# Mutating a minibinder against a bacterial DUF192 domain-containing protein

The target was a DUF192 domain-containing protein from bacteria.

Target sequence: MARTPEAWRRGLGLREEGLEALLYLFPEATDAPFSAEGYRFPVVVAFLDGTLRVLQVKRLSPGEVYAPGTAYRGVLEVREGLLSLAPGDQVVS

Starting binder: MLRLPFNNGVEVFIRIEEDEERGIATVILRIESGGREYRFDVTADKREPYQRFTIVLPLDDDETLTIIVEFRVENGNLIIEIIFRFN

Modelled complex:
Amino acid sequence: MARTPEAWRRGLGLREEGLEALLYLFPEATDAPFSAEGYRFPVVVAFLDGTLRVLQVKRLSPGEVYAPGTAYRGVLEVREGLLSLAPGDQVVS
Amino acid sequence: MLRLPFNNGVEVFIRIEEDEERGIATVILRIESGGREYRFDVTADKREPYQRFTIVLPLDDDETLTIIVEFRVENGNLIIEIIFRFN
């Protein structure tokens, strides 16, 4: 079974309070499930492509594991209620 | 650019540009708050195993936005992490 890179072991829900959002961009596309195991609060996760386009958005309760069913290059984690995200969201500027 | 419209009225826009031939990545940030715009470019090189940049941006109403950009090289691959904190 493929392992995820070490960098995201410290997801938003495992970090000290006060952090509002966390973005990871991985070197290559992955289809690995996202895990909120050990999280202390729910998060909204946006799965991103390499240009940071939102592919899928999923709210996760603490302890949930979710497979997006598609390849992605990054994740954005936000504490629930801080902002709204939708698939395909991107502003070119 | 990825748009992060935070509930406090601050909007953050993010683009990441990678130059694989040169082993360079640039994080381009635009922050809009209170009718003002702030821009930051942060560049890292894969030859450096770890780089961390901290941006502290005083906003209206004594609020501060801290943005931490970390670049890590693991197994020859660049991983980019961006953290947002309001105080």
């Amino acid at each position: 079974m493929a392992r995820t890179p070490e960098a995201w072991r410290r997801g938003l829900g495992l970090r000290e309070e006060g952090l509002e959002a966390l973005l990871y961009l991985f070197p290559e596309a992955t289809d690995a499930p996202f895990s909120a195991e050990g999280y202390r609060f729910p998060v909204v996760v946006a799965f991103l492509d390499g240009t940071l386009r939102v592919l899928q958005v999923k709210r996760l309760s603490p302890g949930e594991v979710y497979a997006p069913g598609t390849a992605y290059r990054g994740v954005l984690e936000v504490r629930e209620g801080l902002l709204s995200l939708a698939p395909g969201d991107q502003v070119v500027s | 650019m990825l748009r992060l419209p935070f509930n406090n009225g601050v909007e953050v826009f993010i683009r990441i540009e990678e130059d694989e031939e040169r082993g360079i990545a640039t994080v381009i940030l635009r922050i809009e708050s209170g009718g003002r715009e702030y821009r930051f470019d942060v560049t890292a090189d894969k030859r450096e195993p770890y780089q961390r940049f901290t941006i502290v941006l005083p906003l209206d109403d004594d609020e501060t936005l801290t943005i931490i950009v970390e670049f890590r090289v693991e197994n020859g691959n660049l991983i980019i992490e961006i953290i947002f904190r309001f105080n």

All structures and outcomes here were predicted computationally, and none was tested experimentally.

## 1. R15K+I80K

R15K+I80K weakened predicted binding. Binder Ile80, on strand 7, had shared backbone hydrogen bonding with target Leu25 and rested against its side chain. Lysine kept both contacts, but probably suited this hydrophobic neighbor poorly. Binder position 15, on strand 2, only grazed the target as either residue. A salt bridge from binder Glu18 to target Arg73 also disappeared, and neither mutation could be blamed alone.

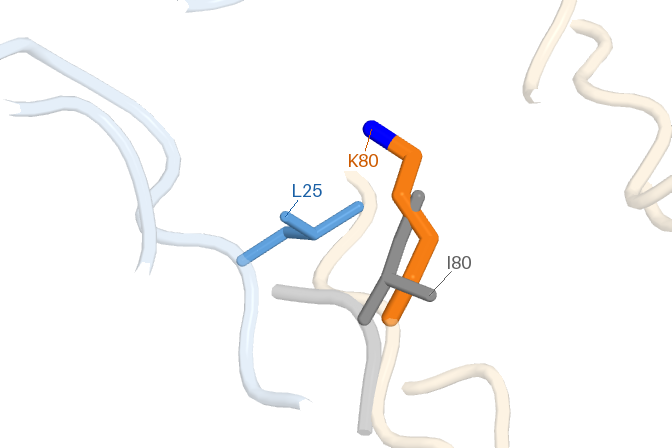
I80K beside target Leu25, with the old side chain gray, the new one orange and target residues blue. These views use one predicted model apiece and draw its polar contacts as dashes; the discussion ignores those that don't recur across predictions.

## 2. I82A+R85Y

With I82A+R85Y, binding was expected to decrease relative to the parent, still the starting design. Both strand 7 positions kept their partners: Ala82 still paired with target Leu23, and Tyr85 lay against target Leu19 as arginine had. Alanine may have covered Leu23 less fully, but the contacts gave no clear explanation.

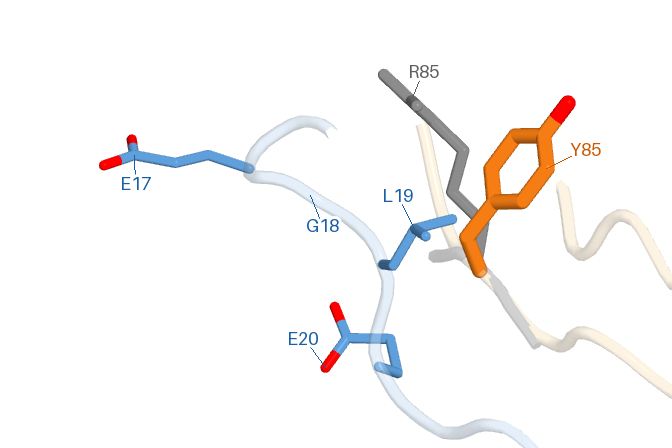
R85Y with target Glu17, Gly18, Leu19 and Glu20.

## 3. I80A

The I80A candidate was predicted to be a far weaker binder than the parent. Alanine preserved the backbone hydrogen bonding to target Leu25 and still touched it. The large loss from this single mutation suggested that strand pairing was not enough, and that isoleucine's bulk was needed to bury hydrophobic surface.

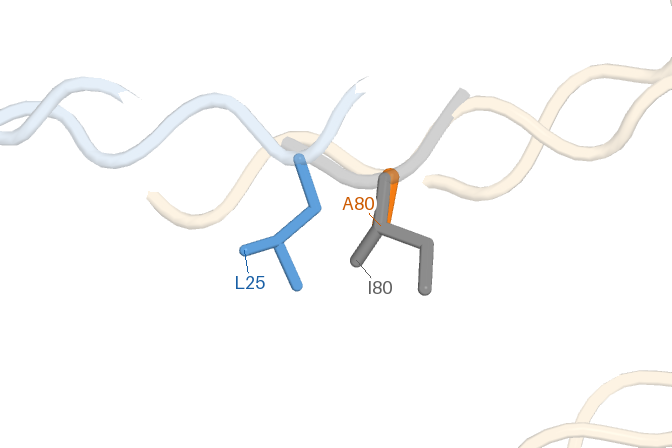
I80A beside target Leu25.

## 4. I16V+E81Q

I16V+E81Q roughly retained the parent's predicted affinity and was not adopted. On strand 2, the smaller Val16 kept target Leu25 but lost Leu52. On strand 7, Gln81 replaced glutamate's salt bridge to target Arg15 with a hydrogen bond and kept its contacts with target Leu22 and Tyr24. Binder Gln81, Arg72 and Ile79 also reached target Trp8, so gains and losses may have balanced.

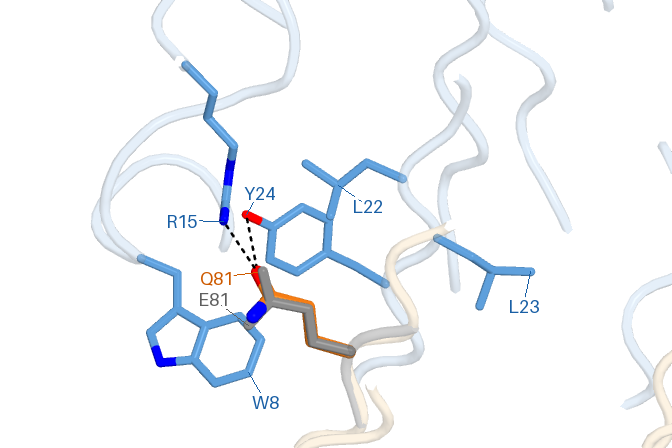
E81Q among target Trp8, Arg15, Leu22 and Tyr24.

## 5. P5L+E18F

P5L+E18F greatly weakened modelled binding. On strand 1, Leu5 gave up proline's contact with target Leu83 and formed a backbone hydrogen bond with target Ser84. On strand 2, Phe18 lost glutamate's salt bridge to target Arg73 and found no lasting partner. Losing proline's rigidity or leaving an aromatic ring unpartnered could each have been costly.

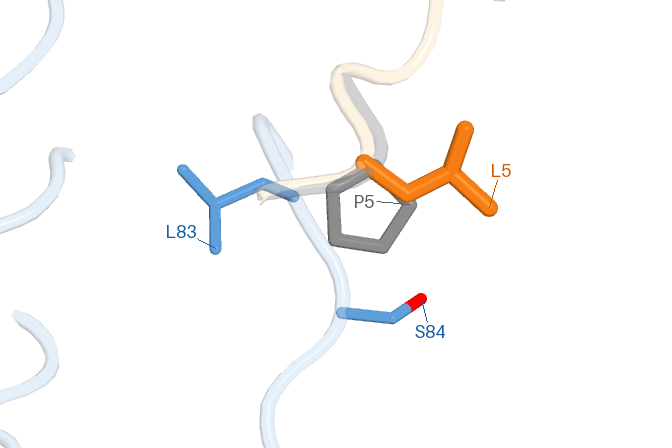
P5L near target Leu83 and Ser84.

## 6. M1I

With M1I, binding was expected to fall below the parent's. The binder's N-terminal methionine had made a backbone hydrogen bond with target Val91, whereas isoleucine only brushed target Thr51 and Ser93. Branching close to the backbone may have shifted the terminus without providing a replacement bond.

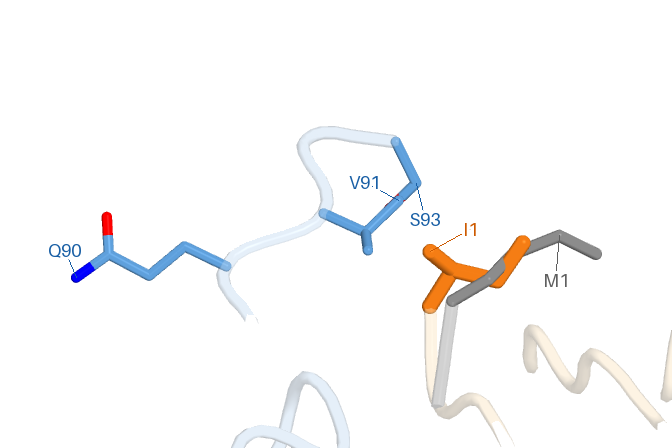
M1I near target Gln90, Val91 and Ser93.

## 7. F86L

The F86L candidate was much like the parent in predicted binding and was not kept. At the end of strand 7, leucine lay against target Glu20 as phenylalanine had, although binder Phe6 lost contact with target Ala21. An aromatic ring seemed unnecessary at position 86.

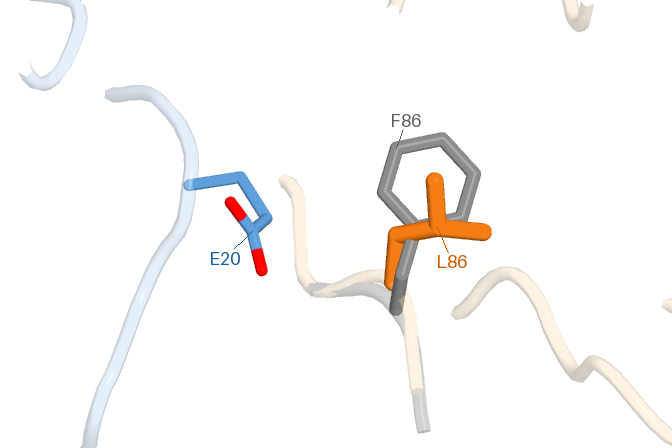
F86L beside target Glu20.

## 8. I79Y+E81Q

For I79Y+E81Q, predicted affinity improved, and this candidate became the parent. On strand 7, Ile79 had contacted target Pro27, while tyrosine reached both Pro27 and Trp8. Binder Gln81 again exchanged the salt bridge to target Arg15 for a hydrogen bond and, along with binder Arg72, met Trp8.

Aromatic rings fit well against both proline and tryptophan. Since E81Q had brought no gain alongside I16V, Tyr79 was the likelier contributor, though it was not tested alone.

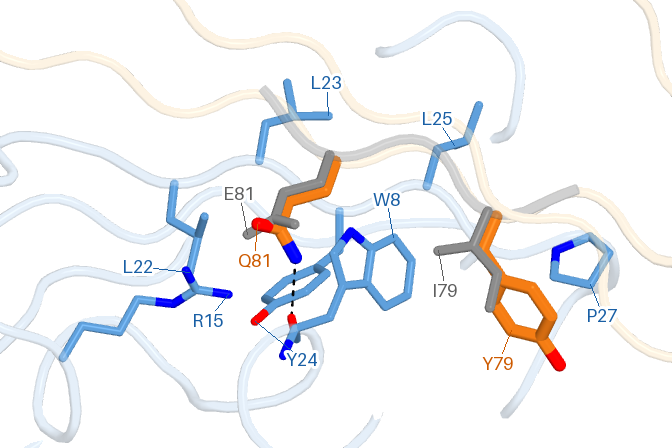
I79Y+E81Q among target Trp8, Arg15, Leu22, Tyr24 and Pro27.

## 9. E18N+L78G

E18N+L78G weakened computed binding relative to the new parent. Binder Asn18 lacked the charge for a salt bridge to target Arg73 and made no stable contact. Binder position 78 only skimmed target Leu25, Phe26 and Pro27 before and after, but flexible glycine may have loosened strand 7. The two effects could not be separated.

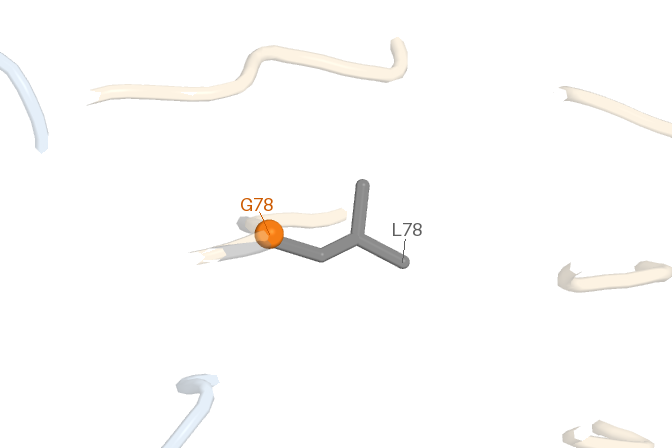
L78G, with no target residue near enough to draw.

## 10. R72Q+N77L

With R72Q+N77L, binding was expected to stay about level, and the parent was kept. On strand 6, Gln72 largely lost arginine's contact with target Trp8. On strand 7, Leu77 sat against target Pro27 just as asparagine had. Both positions appeared tolerant, unless opposing effects cancelled.

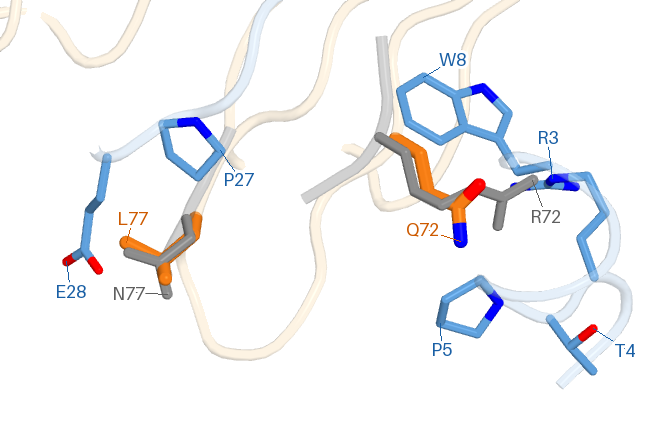
R72Q+N77L near target Thr4, Pro5, Trp8 and Pro27.

## 11. R30Y

The R30Y candidate was essentially no different from the parent in modelled binding and was set aside. Binder Arg30, on strand 3, had hydrogen-bonded to the target's last residue, Ser93, while tyrosine made no persistent contact. That bond apparently contributed little.

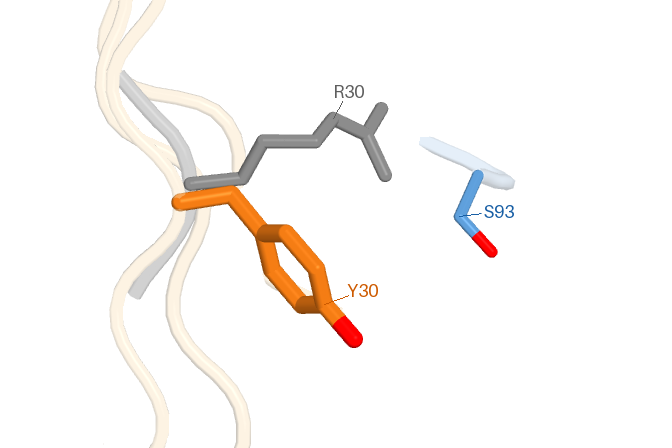
R30Y near target Ser93.

## 12. I16R

I16R left predicted affinity about where it was and was not carried forward. Binder Ile16 had touched target Leu25 and Leu52, whereas arginine sat near the like-charged target Arg73, whose salt bridge with binder Glu18 vanished. These changes looked unfavorable, but new contacts from binder Leu2 to target Leu23 and Leu48 may have compensated.

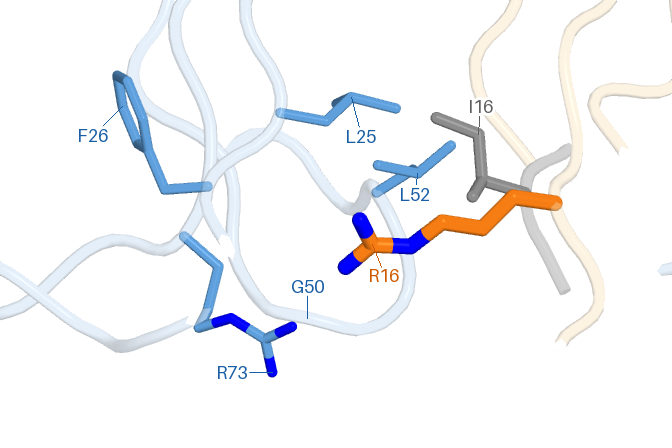
I16R among target Leu25, Leu52 and Arg73.

## 13. I14L+Y79R

I14L+Y79R weakened predicted binding. On strand 2, Leu14 kept target Leu52 and added Leu23. Binder Arg79 still contacted target Pro27 but lost Trp8. This fitted the idea that an aromatic ring spanning those residues mattered, although a cost from I14L could not be excluded.

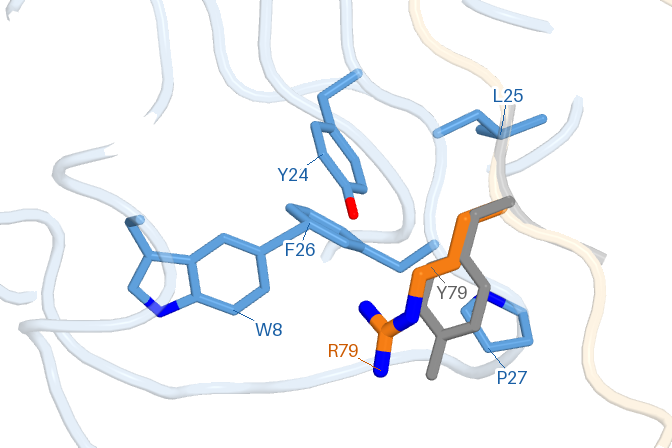
Y79R near target Trp8, Tyr24 and Pro27.

## 14. L4I

With L4I, binding was expected to increase, and this candidate became the parent. Binder Ile4 kept leucine's contact with target Leu76 but lost Leu83, and contacts shifted along strand 1. Binder Arg3 and Pro5 gained backbone hydrogen bonds to target Val92 and Ser84, respectively, and binder Leu2 reached target Leu48. Meanwhile, binder Met1 and Arg3 released target Val91, and Pro5 left target Leu83.

Isoleucine favors an extended backbone, so the gain plausibly came from better strand pairing.

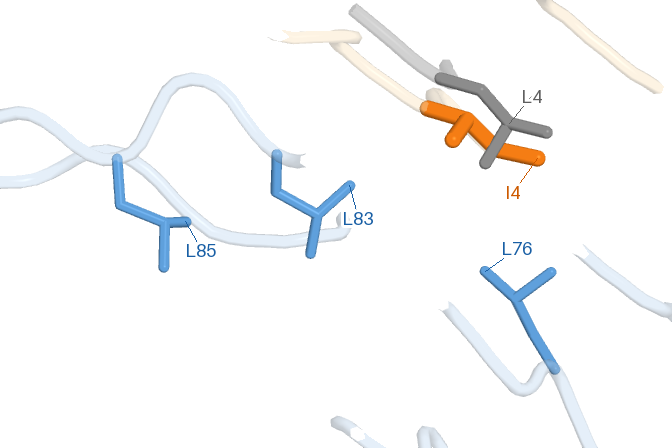
L4I among target Leu76, Leu83 and Leu85.

## 15. I16V

The I16V candidate was predicted to bind about as well as the parent and was not adopted. Binder Ile16 had contacted target Leu52 in this parent, and valine contacted target Leu25 instead. Together with I16R, this suggested a permissive position.

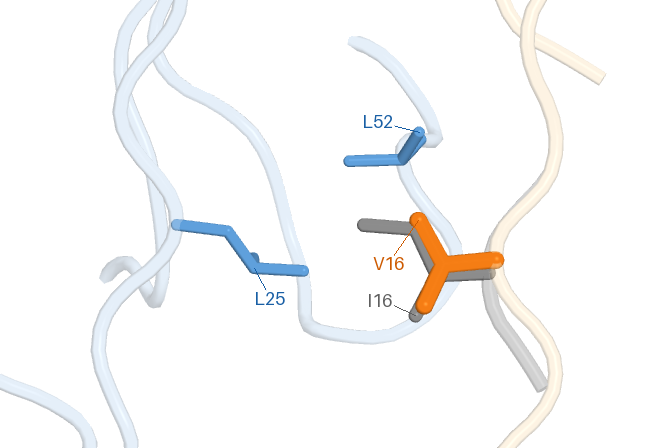
I16V with target Leu25 and Leu52.

## 16. E74A

For E74A, computed affinity was roughly retained, and the parent stayed. Binder Glu74, on strand 6, had only grazed target Thr4, and alanine made no lasting contact, so there was probably little to lose.

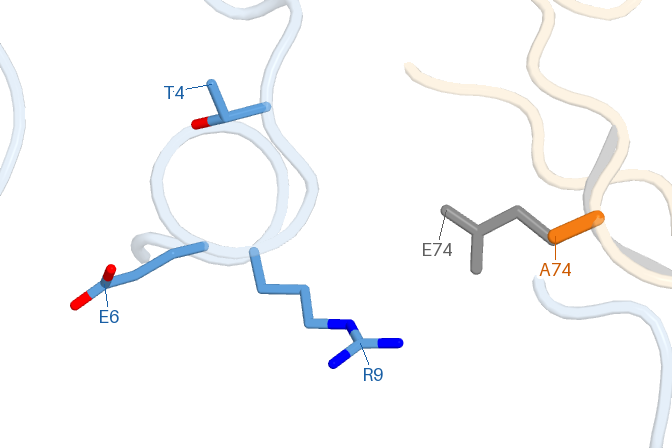
E74A near target Thr4, Glu6 and Arg9.

## The resulting design

Candidate 14 was the best overall. It carried L4I+I79Y+E81Q and was predicted to bind far better than the starting design, with a confidently modelled interface.

Final binder: MLRIPFNNGVEVFIRIEEDEERGIATVILRIESGGREYRFDVTADKREPYQRFTIVLPLDDDETLTIIVEFRVENGNLYIQIIFRFN

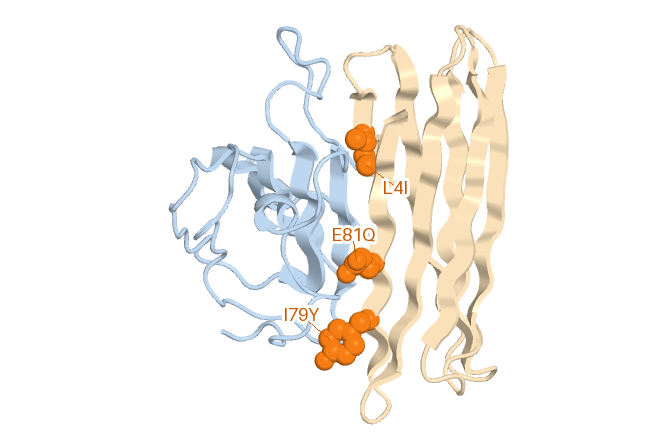
The final complex, with the target pale blue, the binder pale orange and mutated side chains as orange spheres.

## What the predictions favored

The predictions favored a binder that paired its backbone with the target along strands 1 and 7 and covered the nearby hydrophobic residues. On strand 7, the clearest need was a bulky nonpolar side chain at position 80, against target Leu25. Paired mutations gave less direct support for isoleucine at 82, against target Leu23, and an aromatic ring at 79, spanning target Trp8 and Pro27. Glutamine sufficed at 81, opposite target Arg15. On strand 1, β-branched isoleucine was preferred to leucine at position 4, against target Leu76.

Binder positions 16, 30, 74 and 86, and probably 72 and 77, tolerated the substitutions tried. The predictions argued against shrinking binder Ile80 or replacing Met1 with isoleucine. Less certainly, they disfavored lysine at 80, arginine at 79, glycine at 78 and leucine at 5. Both candidates that replaced binder Glu18 fared worse, but each carried a second mutation, and the final design did without its salt bridge to target Arg73.